# Fitting an antibody to a bacterial glutaredoxin

A surface that places aromatic rings beside charged and polar groups poses a double problem: a binder has to cover the rings while replacing the hydrogen bonds that the polar groups make with water. The target here, a bacterial glutaredoxin, offered such a site across its loops and helices.

Target sequence: MPPVVIYTTAWCPYCIRAKQLLQRKGVDFQEIACDGKPELRAELARKAGSTTVPQIWIGETHVGGCDDLHALERAGKLDALLSA

Starting antibody Fv: VH: EVKLLESGGGLVQPGGSQKLSCAASGFTDNDFWMSWVRQAPGKGLEWIGEINEDGSTTNYTPSLKDKFIISRDNAKNTLYLQMSKVRSEDTALYYCARPDESGREYWGQGTTLTVSS VL: DIVMTQAAFSNPVTLGTSASISCRSSKSFVNSEALKLLYWYLQKPGQSPQLLIYQLSKRASGVPDRFSSSGSGTDFTLRISRVEAEDVGVYYCAQILDLPYTFGGGTKLEIK

This is the structural model for those sequences.
């Protein structure tokens, strides 16, 4: 299973909803909390092209945010990405 | 001192438009989603919608989606609710709300919109 | 839409005794992350709502430890030990599990 990383803030509903989907898939994801850490938001701008959260990587693939993660699930593509 | 202050309420005719503001002061960043919640007289709380950190994503209660527009201006630390096609059932106290990192959520005192002929 | 159901009134309580307020969801909170999407609010008379409990069981800043909350699936309970006069108000459960976010109808805590 490739590493799964999610950037979040506390009380971000979409962050929790993304984690809920990953948890349903049995994923042991790494959470990087951005609260009060402007350097992590700057890192997101560089790596993702956006400072918003959530931002999700599966291996080297930048999935995007919560809507993007759920779109992969609806298309039946999320399990394959998690298995690569 | 951290504070949210709503304004822009008042009396509006049915079918009219109104823009509410929520001025945020004392916050050091804009790294949180913000929301609008309303409370009709004698009724419970109704979530209107929310907006993310940079304003790129908004979500609404579906029945309000075509009538209300949430926006924010982070340079002015201000959240907005643009309302159109208002009806008597939109009469309510309108609150803005914002969480923070310490298990704390800030609410303003609310601004009242009254829709009547 | 997820419907959050609360009785409009608690049984009236005597000061210093315990109270319980129930909340039932039309949709199950199926795992530990989902359970973090249940919140409780208090609205004291004439005041704005205030966050009381977040993420099912964590007390908001400044909330005394006589407030506690638990539950799973569709059934949730807020408990107040040693009720004080300042606890009078309307208690709302809220879900952010699915859009649109919804509040319960509110339960008014009454003192005998």
């Amino acid at each position: 299973m490739p590493p799964v990383v999610i950037y979040t803030t506390a009380w971000c509903p979409y962050c929790i909803r993304a984690k809920q989907l990953l948890q349903r898939k049995g994923v042991d994801f790494q959470e990087i909390a951005c609260d009060g850490k402007p350097e992590l938001r700057a890192e997101l701008a560089r790596k993702a092209g956006s400072t918003t959260v959530p931002q999700i990587w599966i291996g080297e693939t930048h999935v995007g945010g919560c809507d993007d993660l759920h779109a992969l699930e609806r298309a039946g593509k999320l399990d394959a990405l998690l298995s690569a | 001192e951290v504070k949210l202050l709503e304004s822009g309420g008042g009396l509006v005719q049915p079918g009219g438009s109104q823009k509410l503001s929520c001025a945020a002061s004392g916050f050091t960043d804009n790294d949180f989603w913000m929301s609008w919640v309303r409370q009709a007289p004698g009724k419970g709380l109704e979530w209107i919608g929310e907006i993310n950190e940079d304003g790129s994503t908004t979500n609404y209660t579906p029945s309000l989606k075509d009538k209300f527009i949430i926006s924010r201006d982070n340079a002015k630390n201000t959240l907005y609710l643009q309302m159109s096609k208002v009806r008597s059932e939109d009469t309510a106290l309108y609150y803005c709300a914002r969480p923070d990192e310490s298990g704390r959520e800030y609410w303003g005192q609310g601004t009242t919109l009254t829709v009547s002929s | 839409d997820i419907v959050m159901t609360q009785a409009a009134f608690s049984n009236p309580v005597t000061l210093g005794t315990s109270a319980s307020i129930s909340c039932r969801s039309s949709k199950s909170f199926v795992n530990s992350e989902a359970l973090k999407l249940l919140y409780w609010y208090l609205q004291k008379p004439g005041q704005s709502p205030q966050l009381l409990i977040y993420q099912l069981s964590k007390r908001a800043s400044g909330v005394p430890d006589r407030f506690s909350s638990s539950g799973s699936g569709t059934d949730f309970t807020l408990r107040i030990s040693r009720v004080e006069a300042e606890d009078v108000g309307v208690y709302y459960c809220a879900q952010i599990l699915d859009l649109p976010y919804t509040f319960g109808g509110g339960t008014k805590l009454e003192i005998k």

All structures and outcomes described here were computed predictions, unverified by experiment. Numbering ran sequentially along each chain, with VH and VL marking the binder's heavy and light chains. Each candidate was compared with the parent sequence, meaning the best design up to that point.

## 1. VH Phe32Leu, Asn52Tyr and Glu101Met with VL Asn31Arg

These mutations spanned all three VH binding loops (CDRs) and CDR-L1. The starting design had no reliable placement on the target, so the old residues' contacts were unknown. In the model, the combination seemed to hurt binding. Its placement was also uncertain, and no single mutation could be blamed.

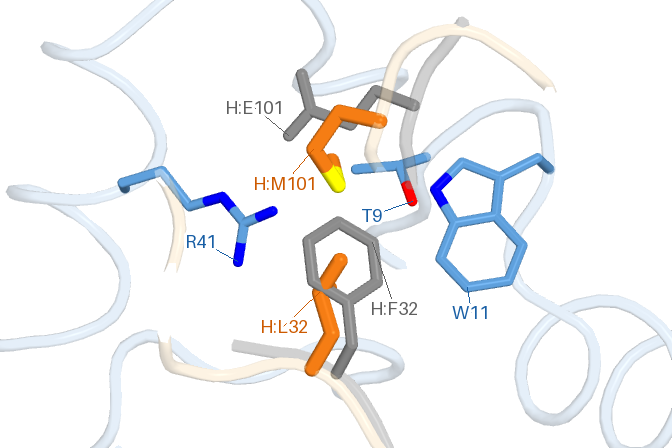
VH Glu101Met and Phe32Leu near target Thr9, Trp11 and Arg41, with the old binder laid onto the new pose, old side chains gray, new ones orange and target residues blue. Only one of the repeated predictions is pictured each time, with dashes for its possible hydrogen bonds; the description keeps to bonds found in a majority of the models.

## 2. VL Glu33Pro

Proline replaced a CDR-L1 glutamate that had no assigned partners. With VL Glu33Pro, the binder was predicted to hold the target less firmly. The mutation removed a charge and restricted the backbone, but no dependable structure showed whether either mattered.

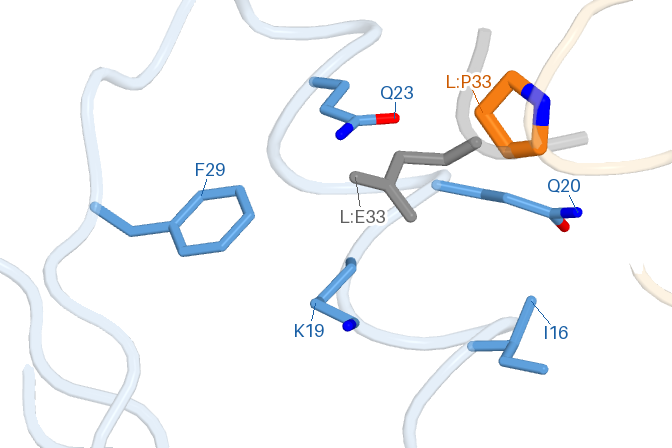
VL Glu33Pro with target Ile16, Lys19, Gln20, Gln23 and Phe29.

## 3. VL Leu97Met

A branched CDR-L3 leucine, its contacts unknown, became a more flexible methionine. The model suggested that this left affinity lower than before. The complex remained too uncertain to explain why.

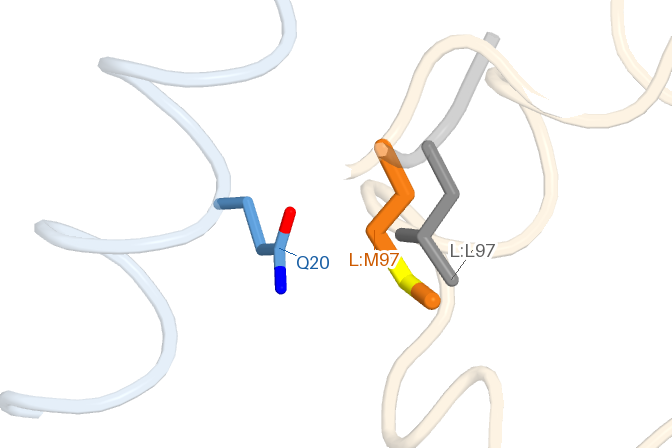
VL Leu97Met with target Gln20.

## 4. VL Leu37Ile

This CDR-L1 mutation moved a side-chain branch closer to the backbone, again at a position without defined contacts. Introduced into this binder, it was a predicted setback for binding. No clear pose emerged, though shape was a plausible cause because the two residues are isomers.

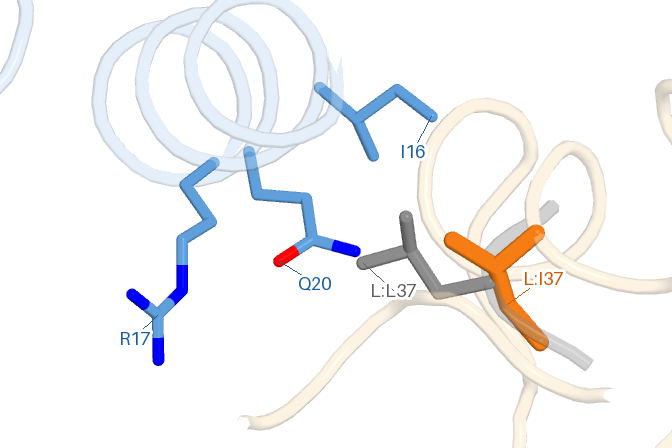
VL Leu37Ile with target Ile16, Arg17 and Gln20.

## 5. VH Pro99Leu

Leucine replaced a CDR-H3 proline with no established partner, freeing the backbone and adding nonpolar bulk. The computed effect on binding was negative. There were no trustworthy contacts to account for it.

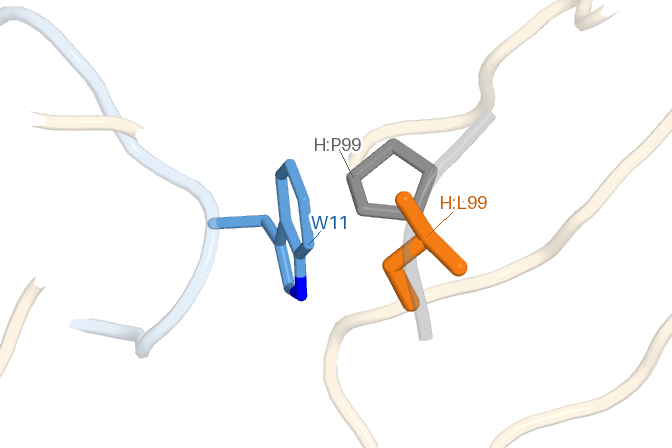
VH Pro99Leu with target Trp11.

## 6. VL Glu33Asp

The CDR-L1 glutamate, still without known contacts, was shortened by one methylene group. The model's verdict was that binding worsened. The pose stayed unresolved, but since the charge was retained, reach or loop geometry may have mattered.

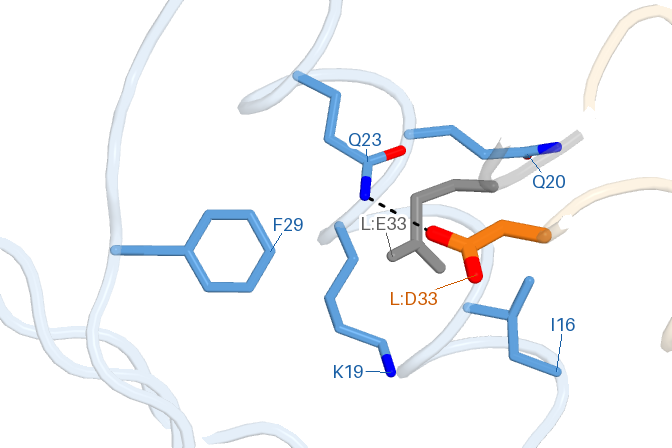
VL Glu33Asp with target Ile16, Lys19, Gln20, Gln23 and Phe29.

## 7. VH Trp33Phe, Glu53Leu and Arg104Tyr with VL Leu99Tyr

This candidate removed charges from CDR-H2 and CDR-H3, shrank a CDR-H1 ring and added a ring to CDR-L3, all where contacts were undefined. Together, the mutations appeared to harm predicted binding. The binder still could not be placed, and their effects could not be separated.

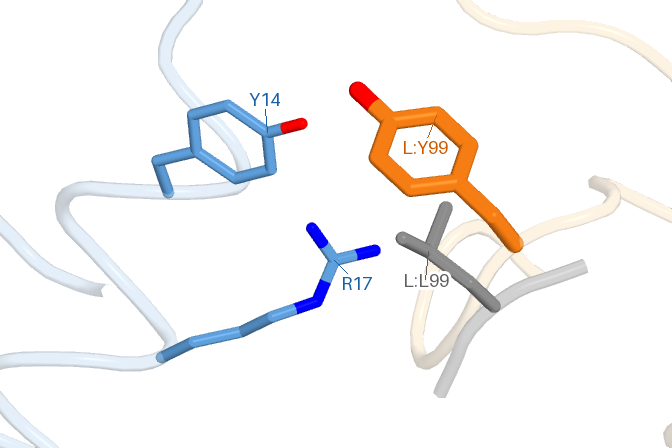
VL Leu99Tyr with target Tyr14 and Arg17.

## 8. VH Glu101Val

A small nonpolar valine replaced a CDR-H3 glutamate with no known partner. With VH Glu101Val, the binder was expected to hold the target about as firmly as before. The charge seemed dispensable in this poorly defined complex, and the starting design remained the parent sequence.

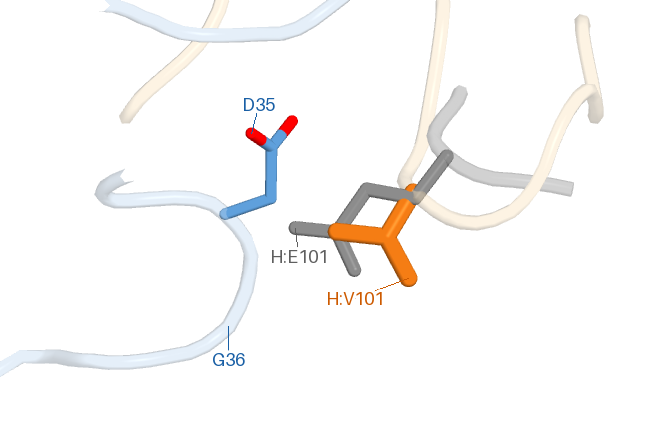
VH Glu101Val with target Asp35 and Gly36.

## 9. VL Tyr54Asn

A framework tyrosine bordering CDR-L2, its contacts undetermined, became a smaller asparagine. The model suggested that this left affinity higher than before.

The binder now had a credible pose, although VL Asn54 made no consistent contact with the target. Removing the ring may have relieved crowding near target Trp11, but the contacts did not establish this. The candidate became the parent sequence.

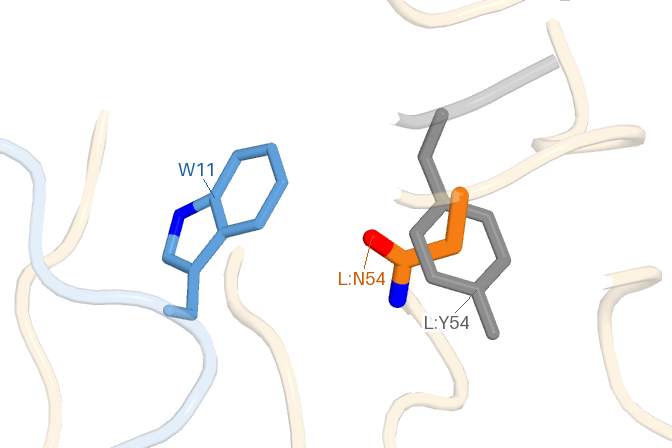
VL Tyr54Asn with target Trp11.

## 10. VL Glu33Leu

Leucine replaced VL Glu33, which now lay against target Lys19, Gln20 and Gln23. The glutamate formed a salt bridge with Lys19 and a backbone hydrogen bond to Gln23, although it also sat near the like charge of target Glu31. In this binder, the mutation was a large setback for predicted binding.

The defined pose was lost. Leucine could not pair with lysine, so the salt bridge probably outweighed the nearby repulsion. A need for both charge and reach would also fit the earlier proline and aspartate results.

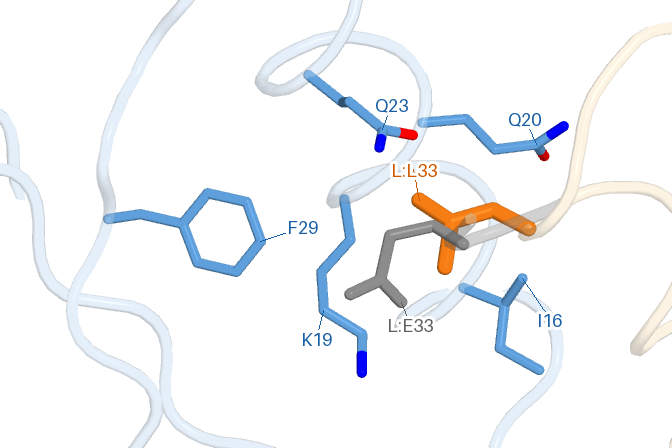
VL Glu33Leu with target Ile16, Lys19, Gln20, Gln23 and Phe29.

## 11. VL Asn31Asp

In CDR-L1, VL Asn31 rested against target Gln23, and aspartate turned its amide into a carboxylate. The modelled effect on binding was strongly negative. The binder could no longer be placed reliably. With size nearly unchanged, the likely cause was the loss of a hydrogen-bond donor or the added charge near VL Glu33.

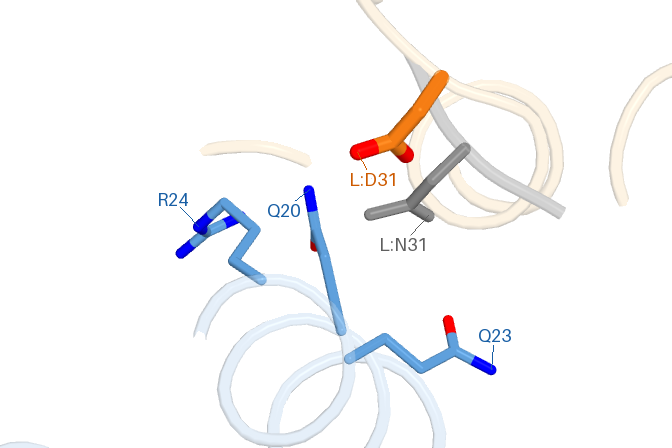
VL Asn31Asp with target Gln20, Gln23 and Arg24.

## 12. VH Phe32Asp, Trp33Tyr, Pro99Tyr and Glu101Asp

Among these CDR-H1 and CDR-H3 residues, only VH Trp33 had consistently touched the target, at Tyr14. The computed verdict was that binding improved greatly.

VH Tyr33 lay against target Cys12 and Tyr14 and hydrogen-bonded to the backbone of target Val53. VH Tyr99 covered target Trp11 and Pro13, ring surfaces well suited to an aromatic partner. VH Asp101 only grazed that tryptophan, and VH Asp32 made no lasting contact. The tyrosines offered a plausible explanation, but the gain could be credited only to the whole set, which entered the parent sequence.

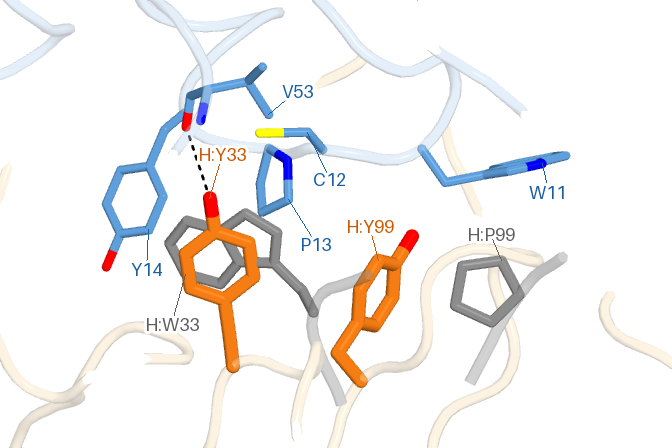
VH Trp33Tyr and Pro99Tyr with target Trp11, Cys12, Pro13, Tyr14 and Val53.

## 13. VH Tyr99Gly and Asp101Glu with VL Glu33Asp and Asn54Tyr

In the parent sequence, target Trp11 met VH Tyr99, VL Asn54 and, marginally, VH Asp101. VH Tyr99 also covered target Pro13, while VL Glu33 kept its salt bridge to target Lys19. The four mutations seemed to hurt modelled binding severely.

No reliable pose remained. Removing a packing ring, shortening the acid in the salt bridge and restoring the framework tyrosine could each have contributed.

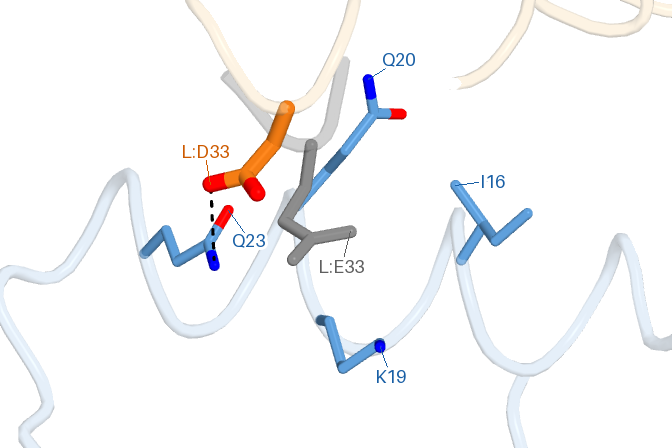
VL Glu33Asp with target Ile16, Lys19, Gln20 and Gln23.

## 14. VH Tyr33Phe

This mutation removed only the hydroxyl of VH Tyr33, which touched target Cys12 and Tyr14 and bonded to the Val53 backbone. With phenylalanine there, the binder was predicted to hold the target less firmly.

The ring merely brushed target Tyr14, and elsewhere VL Val30 lost contact with target Arg24. The hydroxyl probably helped to seat the ring, and perhaps the binder as a whole.

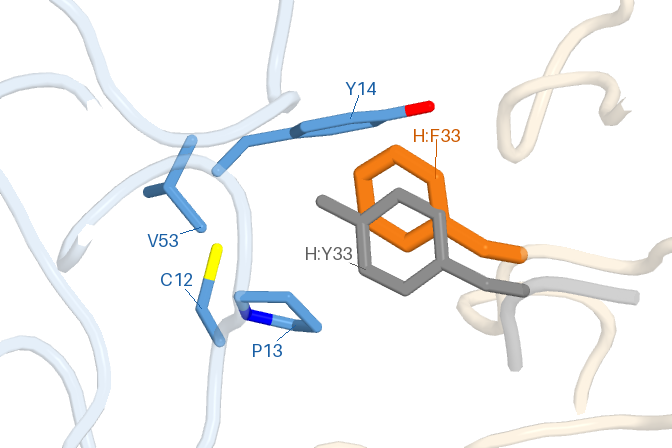
VH Tyr33Phe with target Cys12, Pro13, Tyr14 and Val53.

## 15. VL Tyr39Arg

Positively charged arginine replaced a CDR-L1 tyrosine that only skimmed target Pro13. The model suggested that this left affinity higher than before, and the mutation was kept. Arginine touched that proline just as lightly, so its contacts did not explain the gain.

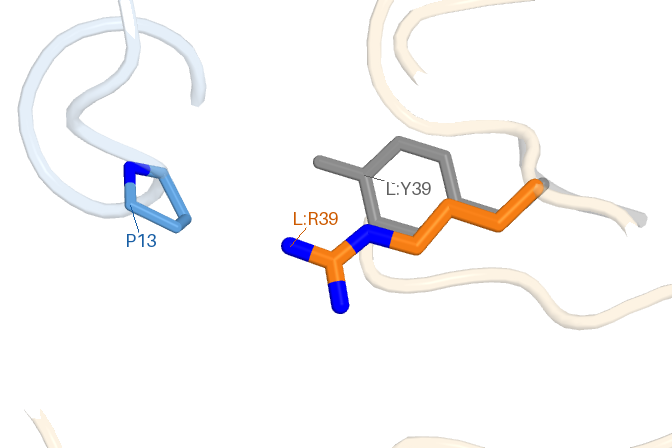
VL Tyr39Arg with target Pro13.

## What this target wanted from a binder

Candidate 15 was the best design, with predicted binding far better than at the start and a confidently modelled interface. It carried VH Phe32Asp, Trp33Tyr, Pro99Tyr and Glu101Asp, together with VL Tyr39Arg and Tyr54Asn.

Final sequence: VH: EVKLLESGGGLVQPGGSQKLSCAASGFTDNDDYMSWVRQAPGKGLEWIGEINEDGSTTNYTPSLKDKFIISRDNAKNTLYLQMSKVRSEDTALYYCARYDDSGREYWGQGTTLTVSS VL: DIVMTQAAFSNPVTLGTSASISCRSSKSFVNSEALKLLRWYLQKPGQSPQLLINQLSKRASGVPDRFSSSGSGTDFTLRISRVEAEDVGVYYCAQILDLPYTFGGGTKLEIK

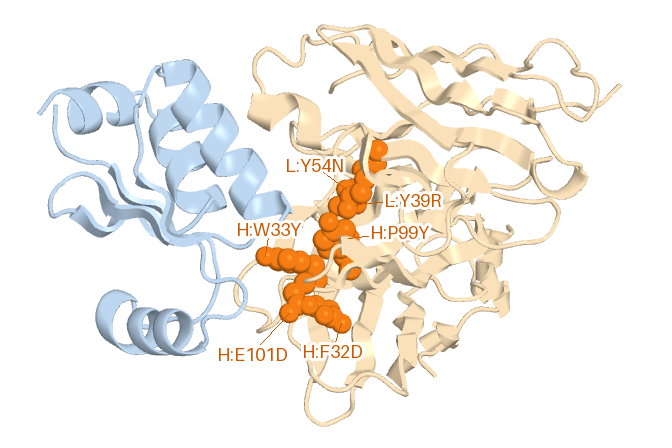
The whole final complex, with the target pale blue, the binder pale orange and side chains that differ from the start as orange spheres.

Around the target's exposed rings, the predictions favored tyrosines. VH Tyr99 covered target Pro13 and hydrogen-bonded to the Trp11 backbone. VH Tyr33 lay against target Tyr14, although its bond to Val53 was absent from the final model, and VH Glu50 hydrogen-bonded to the same target tyrosine. A small polar asparagine was favored at VL 54, beside target Trp11, as was arginine at VL 39, for unclear reasons.

Along the target helix, the predictions favored the original VL residues: a long acid at 33 for target Lys19, a neutral amide at 31 for target Gln20 and Gln23, and leucines at 37 and 97 beside target Ile16, Arg17 and Gln20. They disfavored shortening or removing that acid, making the amide acidic, reshaping either leucine, keeping tyrosine at VL 54 or stripping the hydroxyl from VH Tyr33.